User: My target is a nucleotidyltransferase domain-containing protein from a Candidatus Woesearchaeota archaeon, possibly just one domain of it. The site is mostly helical, and the binder is a nanobody.

Target: MEGAIANANTEKNRVLQKLPGFVRKVVEDIKKNEKVVAIILFGSWTKGRVTPLSDIDLAVIIKEPDPKTEAEIGSMCSRMIDISLFHKLPVYIQHSILKDGIVLYLKKEDEDFYKEVVLKVIRNYLEMEWIYRKRLKEVFG

Starting nanobody: EVQLVESGGGLVQAGESLRLSCAASGSLSNIEYMGWYRQPPGKQREGVAAILADGSLQYAESVKGRFAISKANAKNTVYLQMNSLRPEDTAVYYCKVQASLDSYWGQGTQVTVSS

This is the structural model for those sequences.
């Protein structure tokens, strides 16, 4: 159990060292919004296949979303940075982000909220998994 | 507030047909899928049929060829046509809508198939 936590921190540090400085600035700007619970890096950067032209995908988990907050956070994207509002993504993508993504920021006082989101996504994913397994089985089977 | 109301359940003989309806009220956005689940007596709830956002259809193997899911155009109403019913199809049938993080479930409608 402890080894898994230590390994996650080591991988986070390795990825953070490779991130361009402008990405770190964007992460710090997003954190300023009081409703932001977490910022998660996903996509090509989490798989170690990074090029100078690779887009950076950030998923932002917010508490009590409203249109103003959503617009503010969504406007922080750039040519190289895609920002996704986590609660608006399909369940399959949410699950992939939580499973394979790297948490760049988690607000300490919102850890319980974050855990509730994780459990909800897992439940939602398990309830729909039969849909995608059947599709794969039909193609290969 | 989003509400799902099922109708069309009942008691039928094996080999007969039933059509279930599910009317969704309220404002729904970011619908990922709509579908039907069922809970047989003493068993866990299982998926039956679904319509995904891209319009594709998925069925549990046990109902494929016998059940047909459809959606009314311009309505948030989903139907399940159940043909060639068998006693093992006996269950409470639930309508479900998945909209991003939010799952909405109906109260369920009983379907009983007697031999």
């Amino acid at each position: 159990m402890e080894g898994a936590i230590a390994n996650a921190n080591t991988e986070k540090n390795r990825v953070l060292q490779k991130l361009p400085g402008f990405v770190r600035k964007v992460v710090e700007d997003i954190k300023k919004n009081e409703k932001v619970v977490a910022i998660i890096l996903f996509g090509s950067w989490t798989k170690g296949r990074v090029t100078p032209l690779s887009d950076i995908d950030l998923a932002v988990i917010i508490k009590e979303p409203d249109p103003k907050t959503e617009a503010e956070i969504g406007s922080m994207c750039s040519r190289m940075i895609d920002i996704s509002l986590f609660h608006k993504l399909p369940v399959y993508i949410q699950h992939s982000i939580l499973k394979d993504g790297i948490v760049l920021y988690l607000k300490k006082e919102d850890e319980d909220f974050y855990k509730e989101v994780v459990l909800k996504v897992i439940r939602n994913y398990l309830e729909m998994e039969w849909i995608y397994r059947k599709r794969l089985k039909e193609v290969f089977g | 507030e989003v509400q799902l109301v099922e109708s069309g359940g009942g008691l039928v003989q094996a080999g007969e047909s039933l059509r279930l309806s599910c009317a969704a009220s309220g404002s729904l956005s970011n619908i990922e899928y709509m579908g039907w689940y069922r809970q047989p007596p003493g068993k866990q709830r299982e998926g039956v049929a679904a319509i995904l956002a891209d319009g594709s259809l998925q069925y549990a193997e046990s109902v494929k060829g016998r059940f047909a899911i459809s959606k009314a155009n311009a309505k948030n109403t989903v139907y399940l046509q159940m043909n060639s019913l068998r006693p093992e199809d006996t269950a409470v049938y639930y309508c479900k809508v998945q909209a991003s993080l939010d799952s909405y479930w109906g109260q369920g409608t009983q379907v009983t198939v007697s031999s």

What does the site offer?

Reply: The target presents hydrophobic side chains, including Val91, Met128, Trp130 and Ile131, among polar and charged ones such as His87, Lys120, Asn124, Glu127 and Arg135. Numbering runs sequentially along each chain, with no antibody scheme. All structures and outcomes here are computed predictions about the interface, not measurements.

User: How does p.Tyr33Arg + p.Ala50Gly + p.Asp102Ile in the binder change binding?

Reply: It sharply erodes predicted binding. In the starting design, Tyr33 rests on target Met128 and Ile131, Ala50 meets target Trp130 and Ile131, and Asp102 grazes target Lys120. The candidate has no reliable placement. Lost hydrophobic packing is plausible, but no single substitution can be blamed. The start remains the baseline.

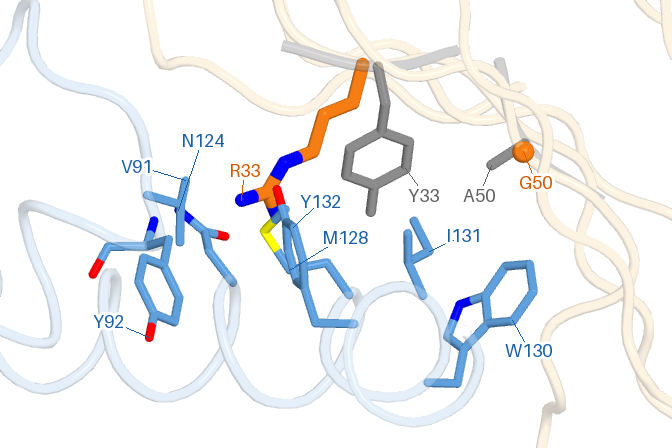
p.Tyr33Arg + p.Ala50Gly is overlaid on the earlier pose, with old side chains gray, new ones orange, and target residues including Met128, Trp130 and Ile131 blue. Each close-up shows one of several predicted models, with close polar atoms joined by dashes; the discussion ignores those that don't recur across predictions.

User: Is p.Ser56Thr + p.Leu101Thr + p.Ser103Ile a stronger or weaker binder than the baseline?

Reply: Much weaker, the prediction says, with no dependable pose. Baseline Ser56 and Ser103 hydrogen-bond to target Arg135 and Asn124 respectively, while Leu101 in CDR3 lies against target His87 and Lys120. Isoleucine lacks serine's hydroxyl and threonine lacks leucine's reach, and either could matter.

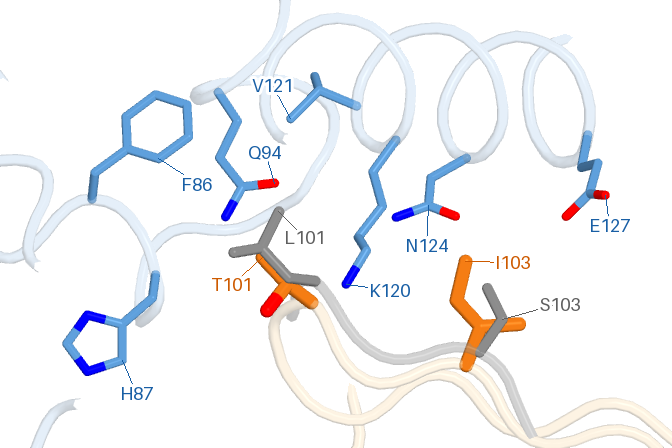
p.Leu101Thr + p.Ser103Ile is overlaid on the earlier pose near target His87, Lys120 and Asn124.

User: Is binding preserved, improved or reduced following p.Gln58Ala?

Reply: Greatly reduced, as modelled. Gln58 in CDR2 leans on target Ile131, and the alanine candidate cannot be placed confidently. A methyl group may be too short to support this edge of the interface.

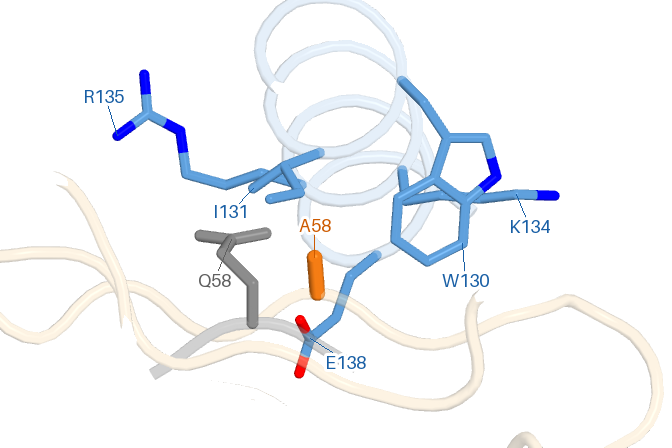
p.Gln58Ala is shown with target Trp130, Ile131 and Arg135.

User: I'm thinking about p.Leu52His. Worth it?

Reply: Probably not; binding is predicted to fall steeply. Leu52 in CDR2 touches target Ile131, and histidine's rigid, polar ring may fit poorly beside that hydrophobic side chain. No trustworthy pose is available to confirm this.

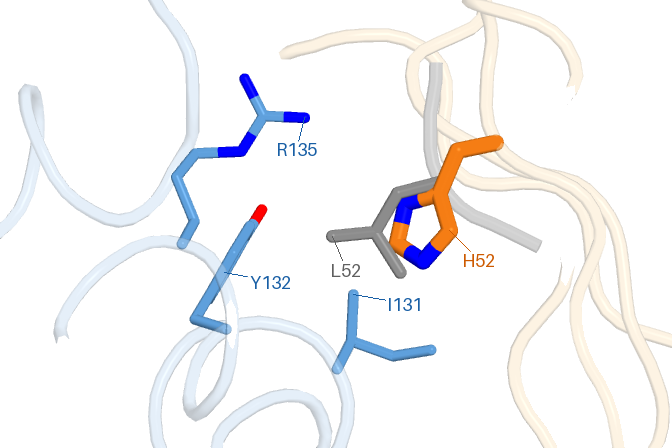
p.Leu52His is shown with target Ile131, Tyr132 and Arg135.

User: Say whether p.Ser100Gly raises binding.

Reply: It does, in the prediction. Ser100 in CDR3 gives up a hydrogen bond to the backbone of target His87, and glycine only brushes that region. However, binder Leu101 gains a backbone-to-backbone hydrogen bond with the same histidine, perhaps because glycine lets the loop settle differently. This candidate becomes the baseline.

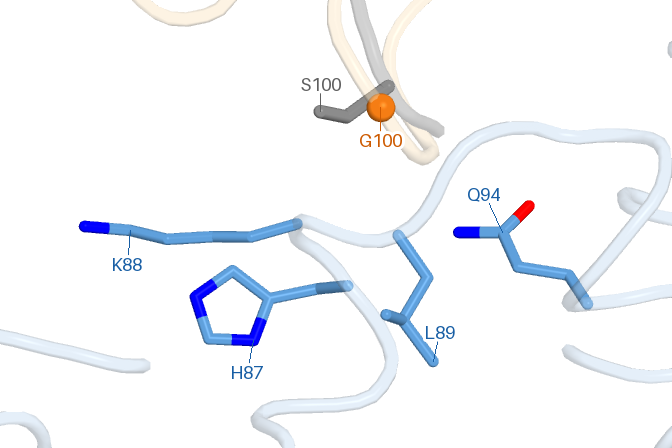
p.Ser100Gly is shown with target His87, Lys88, Leu89 and Gln94.

User: Briefly, what does p.Lys96Arg do to binding?

Reply: It leaves predicted binding about as is. Arginine keeps this CDR3 position's salt bridge to target Glu127 and adds packing against Glu127 and Met128, while binder Tyr59 gains a backbone hydrogen bond to target Lys134. The extra contacts bring no clear benefit, so the baseline keeps lysine.

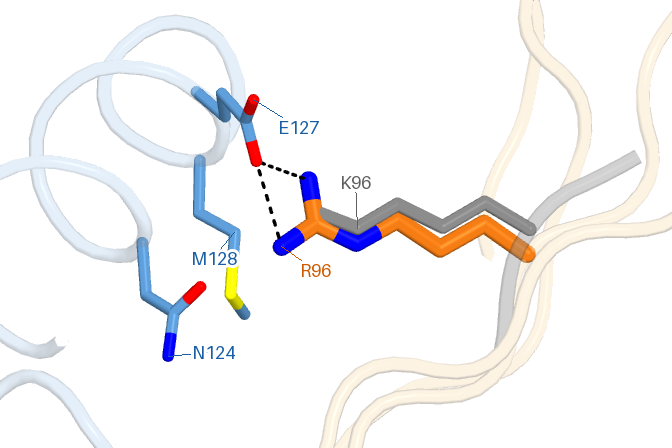
p.Lys96Arg is shown with target Asn124, Glu127 and Met128.

User: Is p.Lys96Thr stronger or weaker than the baseline?

Reply: Weaker, as computed. Short, neutral threonine makes no lasting target contact, so the salt bridge to target Glu127 disappears, which probably explains the drop. Binder Ser103 also loses its hydrogen bond to target Asn124.

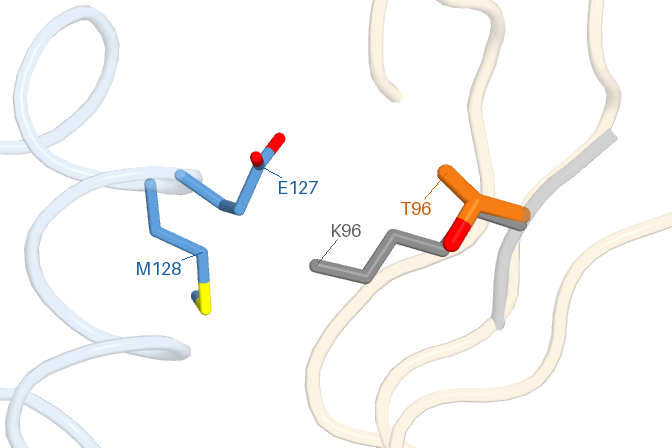
p.Lys96Thr is shown with target Glu127 and Met128.

User: Does p.Tyr33Gly + p.Gln58Glu + p.Lys96Arg preserve, improve or reduce binding?

Reply: It improves predicted binding. Gly33 in CDR1 abandons tyrosine's packing on target Met128 and Ile131. Position 58 shifts from target Trp130 to Ile131. Arg96 keeps the bridge to target Glu127 and adds a hydrogen bond to Asn124 and packing on Met128. Elsewhere, binder Asp102 pairs with target Lys120, while binder Leu101 trades that lysine for target Phe86.

Removing the tyrosine may give arginine room, but the gain belongs to the combination. All three substitutions enter the baseline.

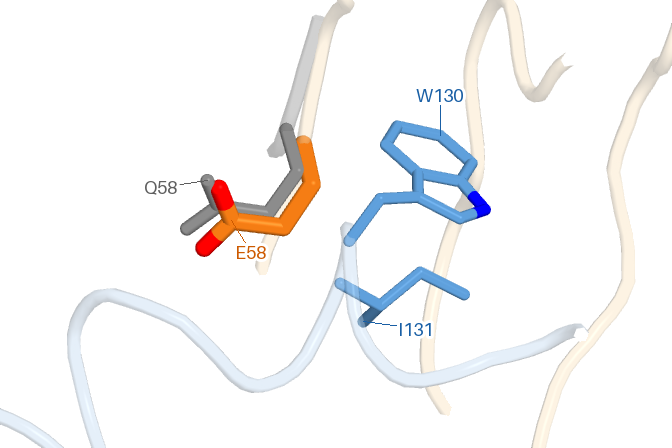
p.Gln58Glu is shown with target Trp130 and Ile131.

User: Would p.Glu32Val + p.Leu52Val + p.Leu101Val be worthwhile?

Reply: Probably not; a large loss is predicted, with no reliable pose. Baseline Glu32 in CDR1 hydrogen-bonds to target Tyr132 and the Val91 backbone, which a valine side chain cannot do. Leu52 reaches target Ile131 and Arg135, and Leu101 reaches target Phe86, His87 and Val117. Shortening both may compound the loss.

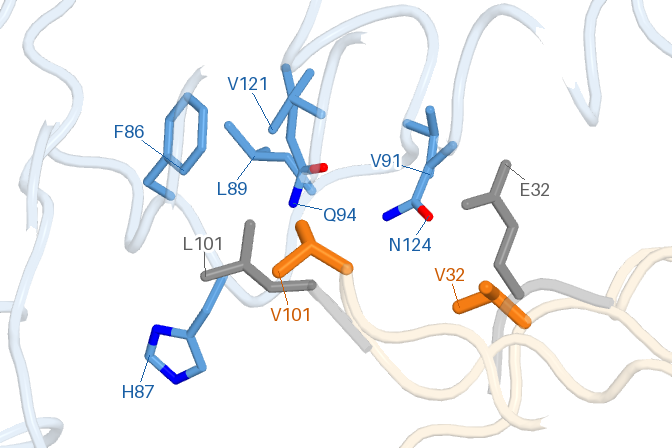
p.Glu32Val + p.Leu101Val is overlaid on the earlier pose near target Phe86, His87 and Val91.

User: Does p.Arg96Met raise binding?

Reply: It doesn't; it lowers predicted binding sharply. Methionine only skims target Met128, losing arginine's bonds to target Glu127 and Asn124. Binder Ala50 also slips off target Ile131. Framework Arg45 picks up a salt bridge to target Glu127, but apparently cannot replace a positive charge at position 96.

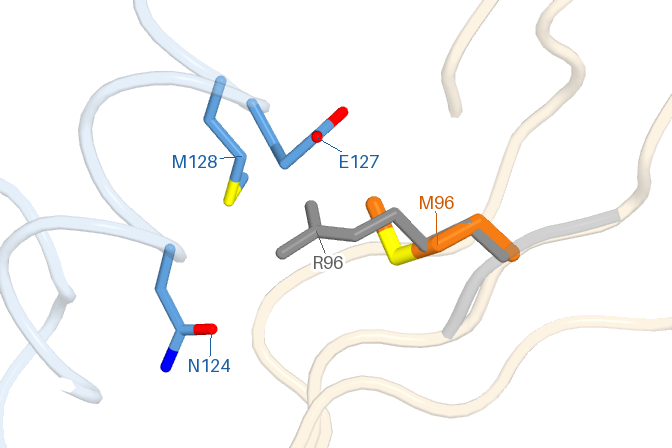
p.Arg96Met is shown with target Asn124, Glu127 and Met128.

User: How does p.Asp54Leu change binding?

Reply: Modelled binding is essentially unchanged, and the baseline stays. Asp54 in CDR2 forms a salt bridge with target Arg135, whereas leucine finds no steady partner. Binder Ser56 loses its bond to that arginine too. These contacts may be worth little, or a new bridge from binder Arg45 to target Glu127 may compensate.

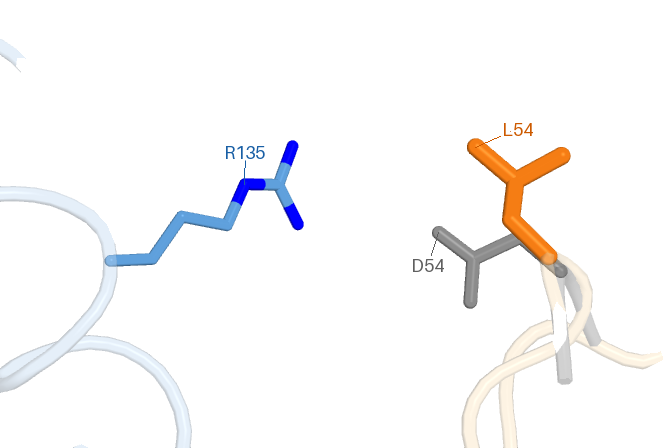
p.Asp54Leu is shown with target Arg135.

User: Is p.Leu52Ala + p.Asp54Ser + p.Leu101Met stronger or weaker?

Reply: Neither; it is predicted to be about on par, and is not carried forward. The smaller CDR2 residues let go of target Ile131 and Arg135, and binder Glu32 loses some packing. Met101 keeps target Phe86 and His87, leaves Val117, and reaches Gln94, Lys120 and Val121. Gains and losses may cancel.

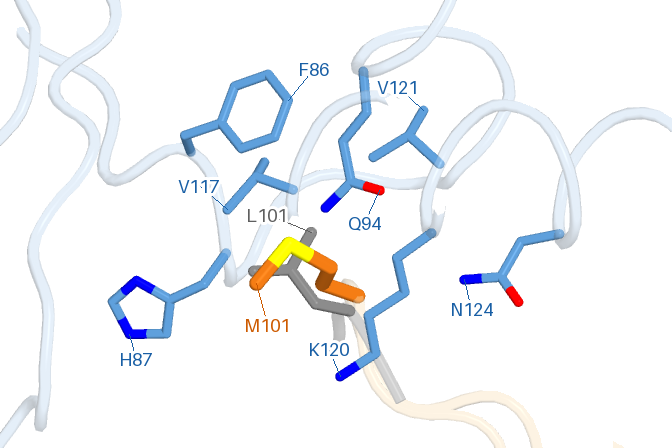
p.Leu101Met is shown with target Phe86, His87, Gln94, Lys120 and Val121.

User: Is binding preserved, improved or reduced with p.Gln98Asn?

Reply: Reduced, according to the prediction. Gln98 in CDR3 lies across target Val91, Asn124 and Met128. The shorter asparagine keeps Met128 and hydrogen-bonds to Asn124 but no longer meets Val91, suggesting that reach matters more than the added bond.

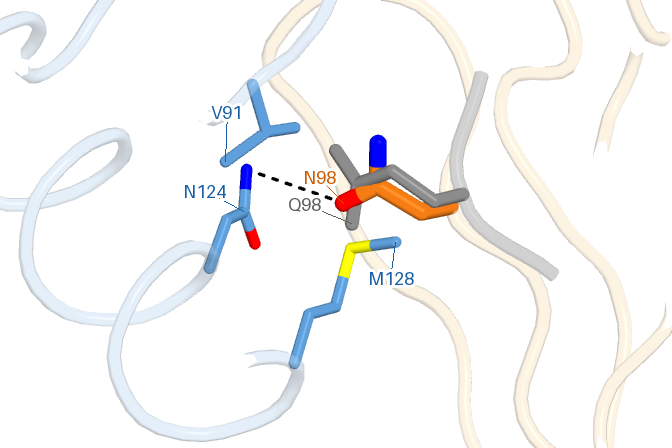
p.Gln98Asn is shown with target Val91, Asn124 and Met128.

User: I'm considering p.Leu52Ala + p.Gln98Glu + p.Leu101Pro. Worth it?

Reply: Probably not; binding is expected to drop heavily, and no convincing pose emerges. Proline lacks the backbone NH of Leu101 and could distort the stretch that hydrogen-bonds to target Asn124. Glu98 puts a charge where glutamine meets target Val91 and Met128, and Ala52 shortens the reach toward target Ile131. Their shares cannot be separated.

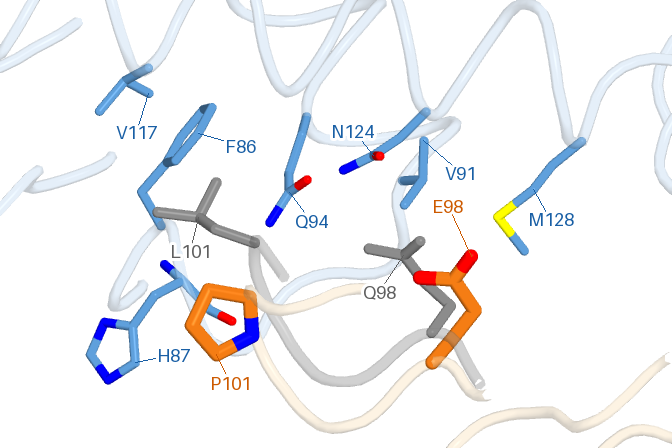
p.Gln98Glu + p.Leu101Pro is overlaid on the earlier pose near target His87, Val91, Asn124 and Met128.

User: Say whether p.Asp102Phe raises binding.

Reply: It does, as modelled. This CDR3 position exchanges a salt bridge with target Lys120 for packing against target His87. Binder Leu101 gains target Gln94 and Lys120 while leaving Phe86, and binder Glu32 leaves target Met128. An aromatic ring against histidine may be worth more than a charge pair competing with water. Phe102 joins the baseline.

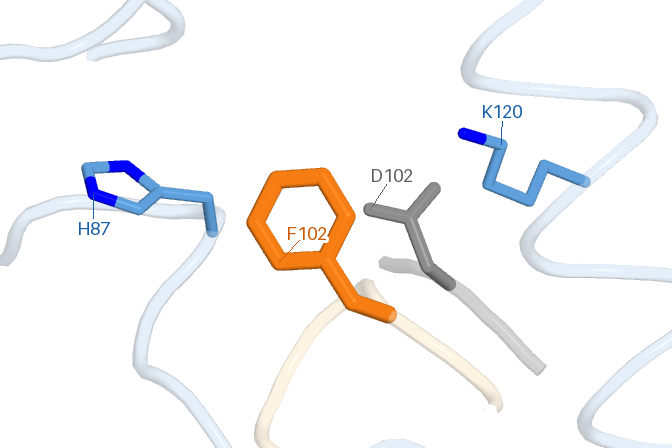
p.Asp102Phe is shown with target His87 and Lys120.

User: How does p.Ala50Met affect binding?

Reply: It leaves computed binding about level. Either residue at this CDR2 position contacts target Trp130 and Ile131, but with methionine, framework Tyr37 stops packing on that tryptophan. The added bulk seems to offer no net gain, so alanine stays.

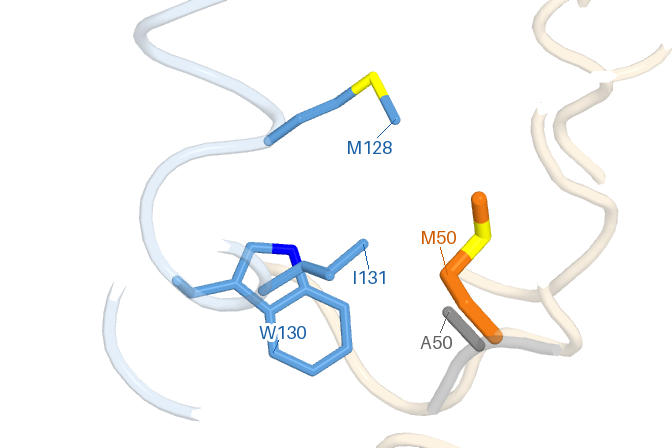
p.Ala50Met is shown with target Met128, Trp130 and Ile131.

User: Is p.Asp54Lys stronger or weaker than the baseline?

Reply: Neither; predicted binding is similar, so aspartate stays. Lysine makes no stable contact, and target Arg135 loses both the salt bridge and its hydrogen bond with binder Ser56. Tolerance of even a charge reversal suggests that these links contribute little.

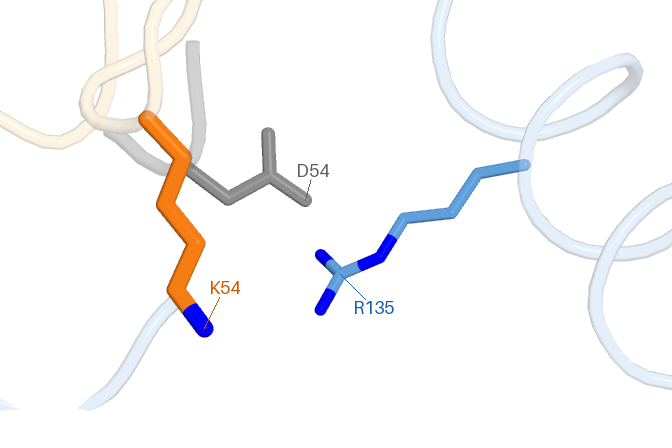
p.Asp54Lys is shown with target Arg135.

User: Is binding preserved, improved or reduced following p.Ala50Met + p.Gln98Ile + p.Leu101Met?

Reply: Greatly reduced, in the prediction. Met50 retains target Trp130 and Ile131, Ile98 keeps target Met128 but loses Val91, and Met101 trades target Gln94 and Lys120 for Phe86. Binder Asn30 and Glu32 lose hydrogen bonds to target Lys88 and Tyr132 respectively. Each methionine appears in an earlier neutral candidate, which casts suspicion on Ile98 without isolating it.

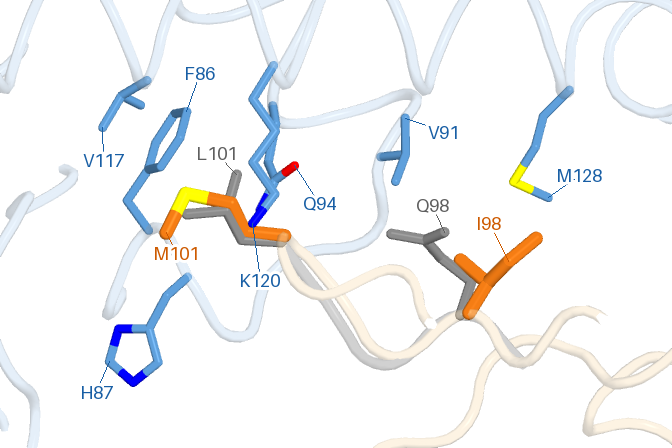
p.Gln98Ile + p.Leu101Met is shown with target Phe86, His87, Val91 and Met128.

User: Which design is best overall?

Reply: The baseline carrying p.Tyr33Gly + p.Gln58Glu + p.Lys96Arg + p.Ser100Gly + p.Asp102Phe. Its predicted binding is far better than the start's, and its interface is modelled confidently.

Final nanobody: EVQLVESGGGLVQAGESLRLSCAASGSLSNIEGMGWYRQPPGKQREGVAAILADGSLEYAESVKGRFAISKANAKNTVYLQMNSLRPEDTAVYYCRVQAGLFSYWGQGTQVTVSS

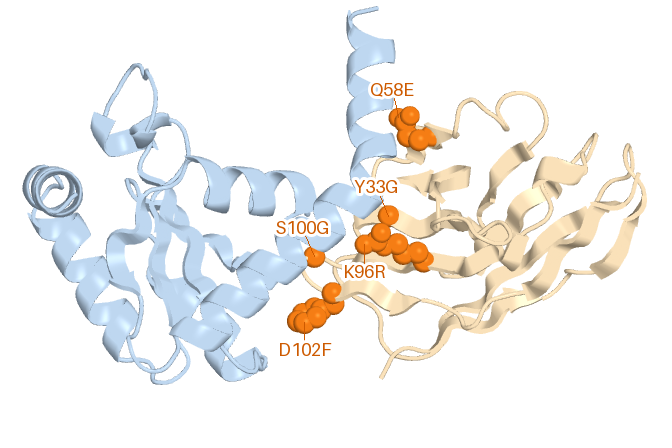
The whole final complex shows the target in pale blue and the binder in pale orange, with side chains that differ from the start as orange spheres.

User: What does this target want from a binder?

Reply: The predictions favor an interface anchored by CDR3. Binder position 96 needs a long, positive side chain facing target Glu127, and glutamine at 98 spans target Val91 and Met128. Glycine at 100, leucine at 101 and phenylalanine at 102 suit the surface around target His87.

Outside that loop, they favor keeping binder Glu32 by target Val91 and Tyr132, though it is never changed alone, and glutamine or glutamate at 58 beside target Trp130 and Ile131. Glycine at 33 is supported only together with Glu58 and Arg96. Binder position 54 is permissive, and 50 accepts methionine as a lone substitution.

They argue against neutral residues at 96, a shorter side chain at 98, histidine at 52 and alanine at 58. Threonine, valine and proline at 101 also look risky, although that evidence comes only from combined substitutions.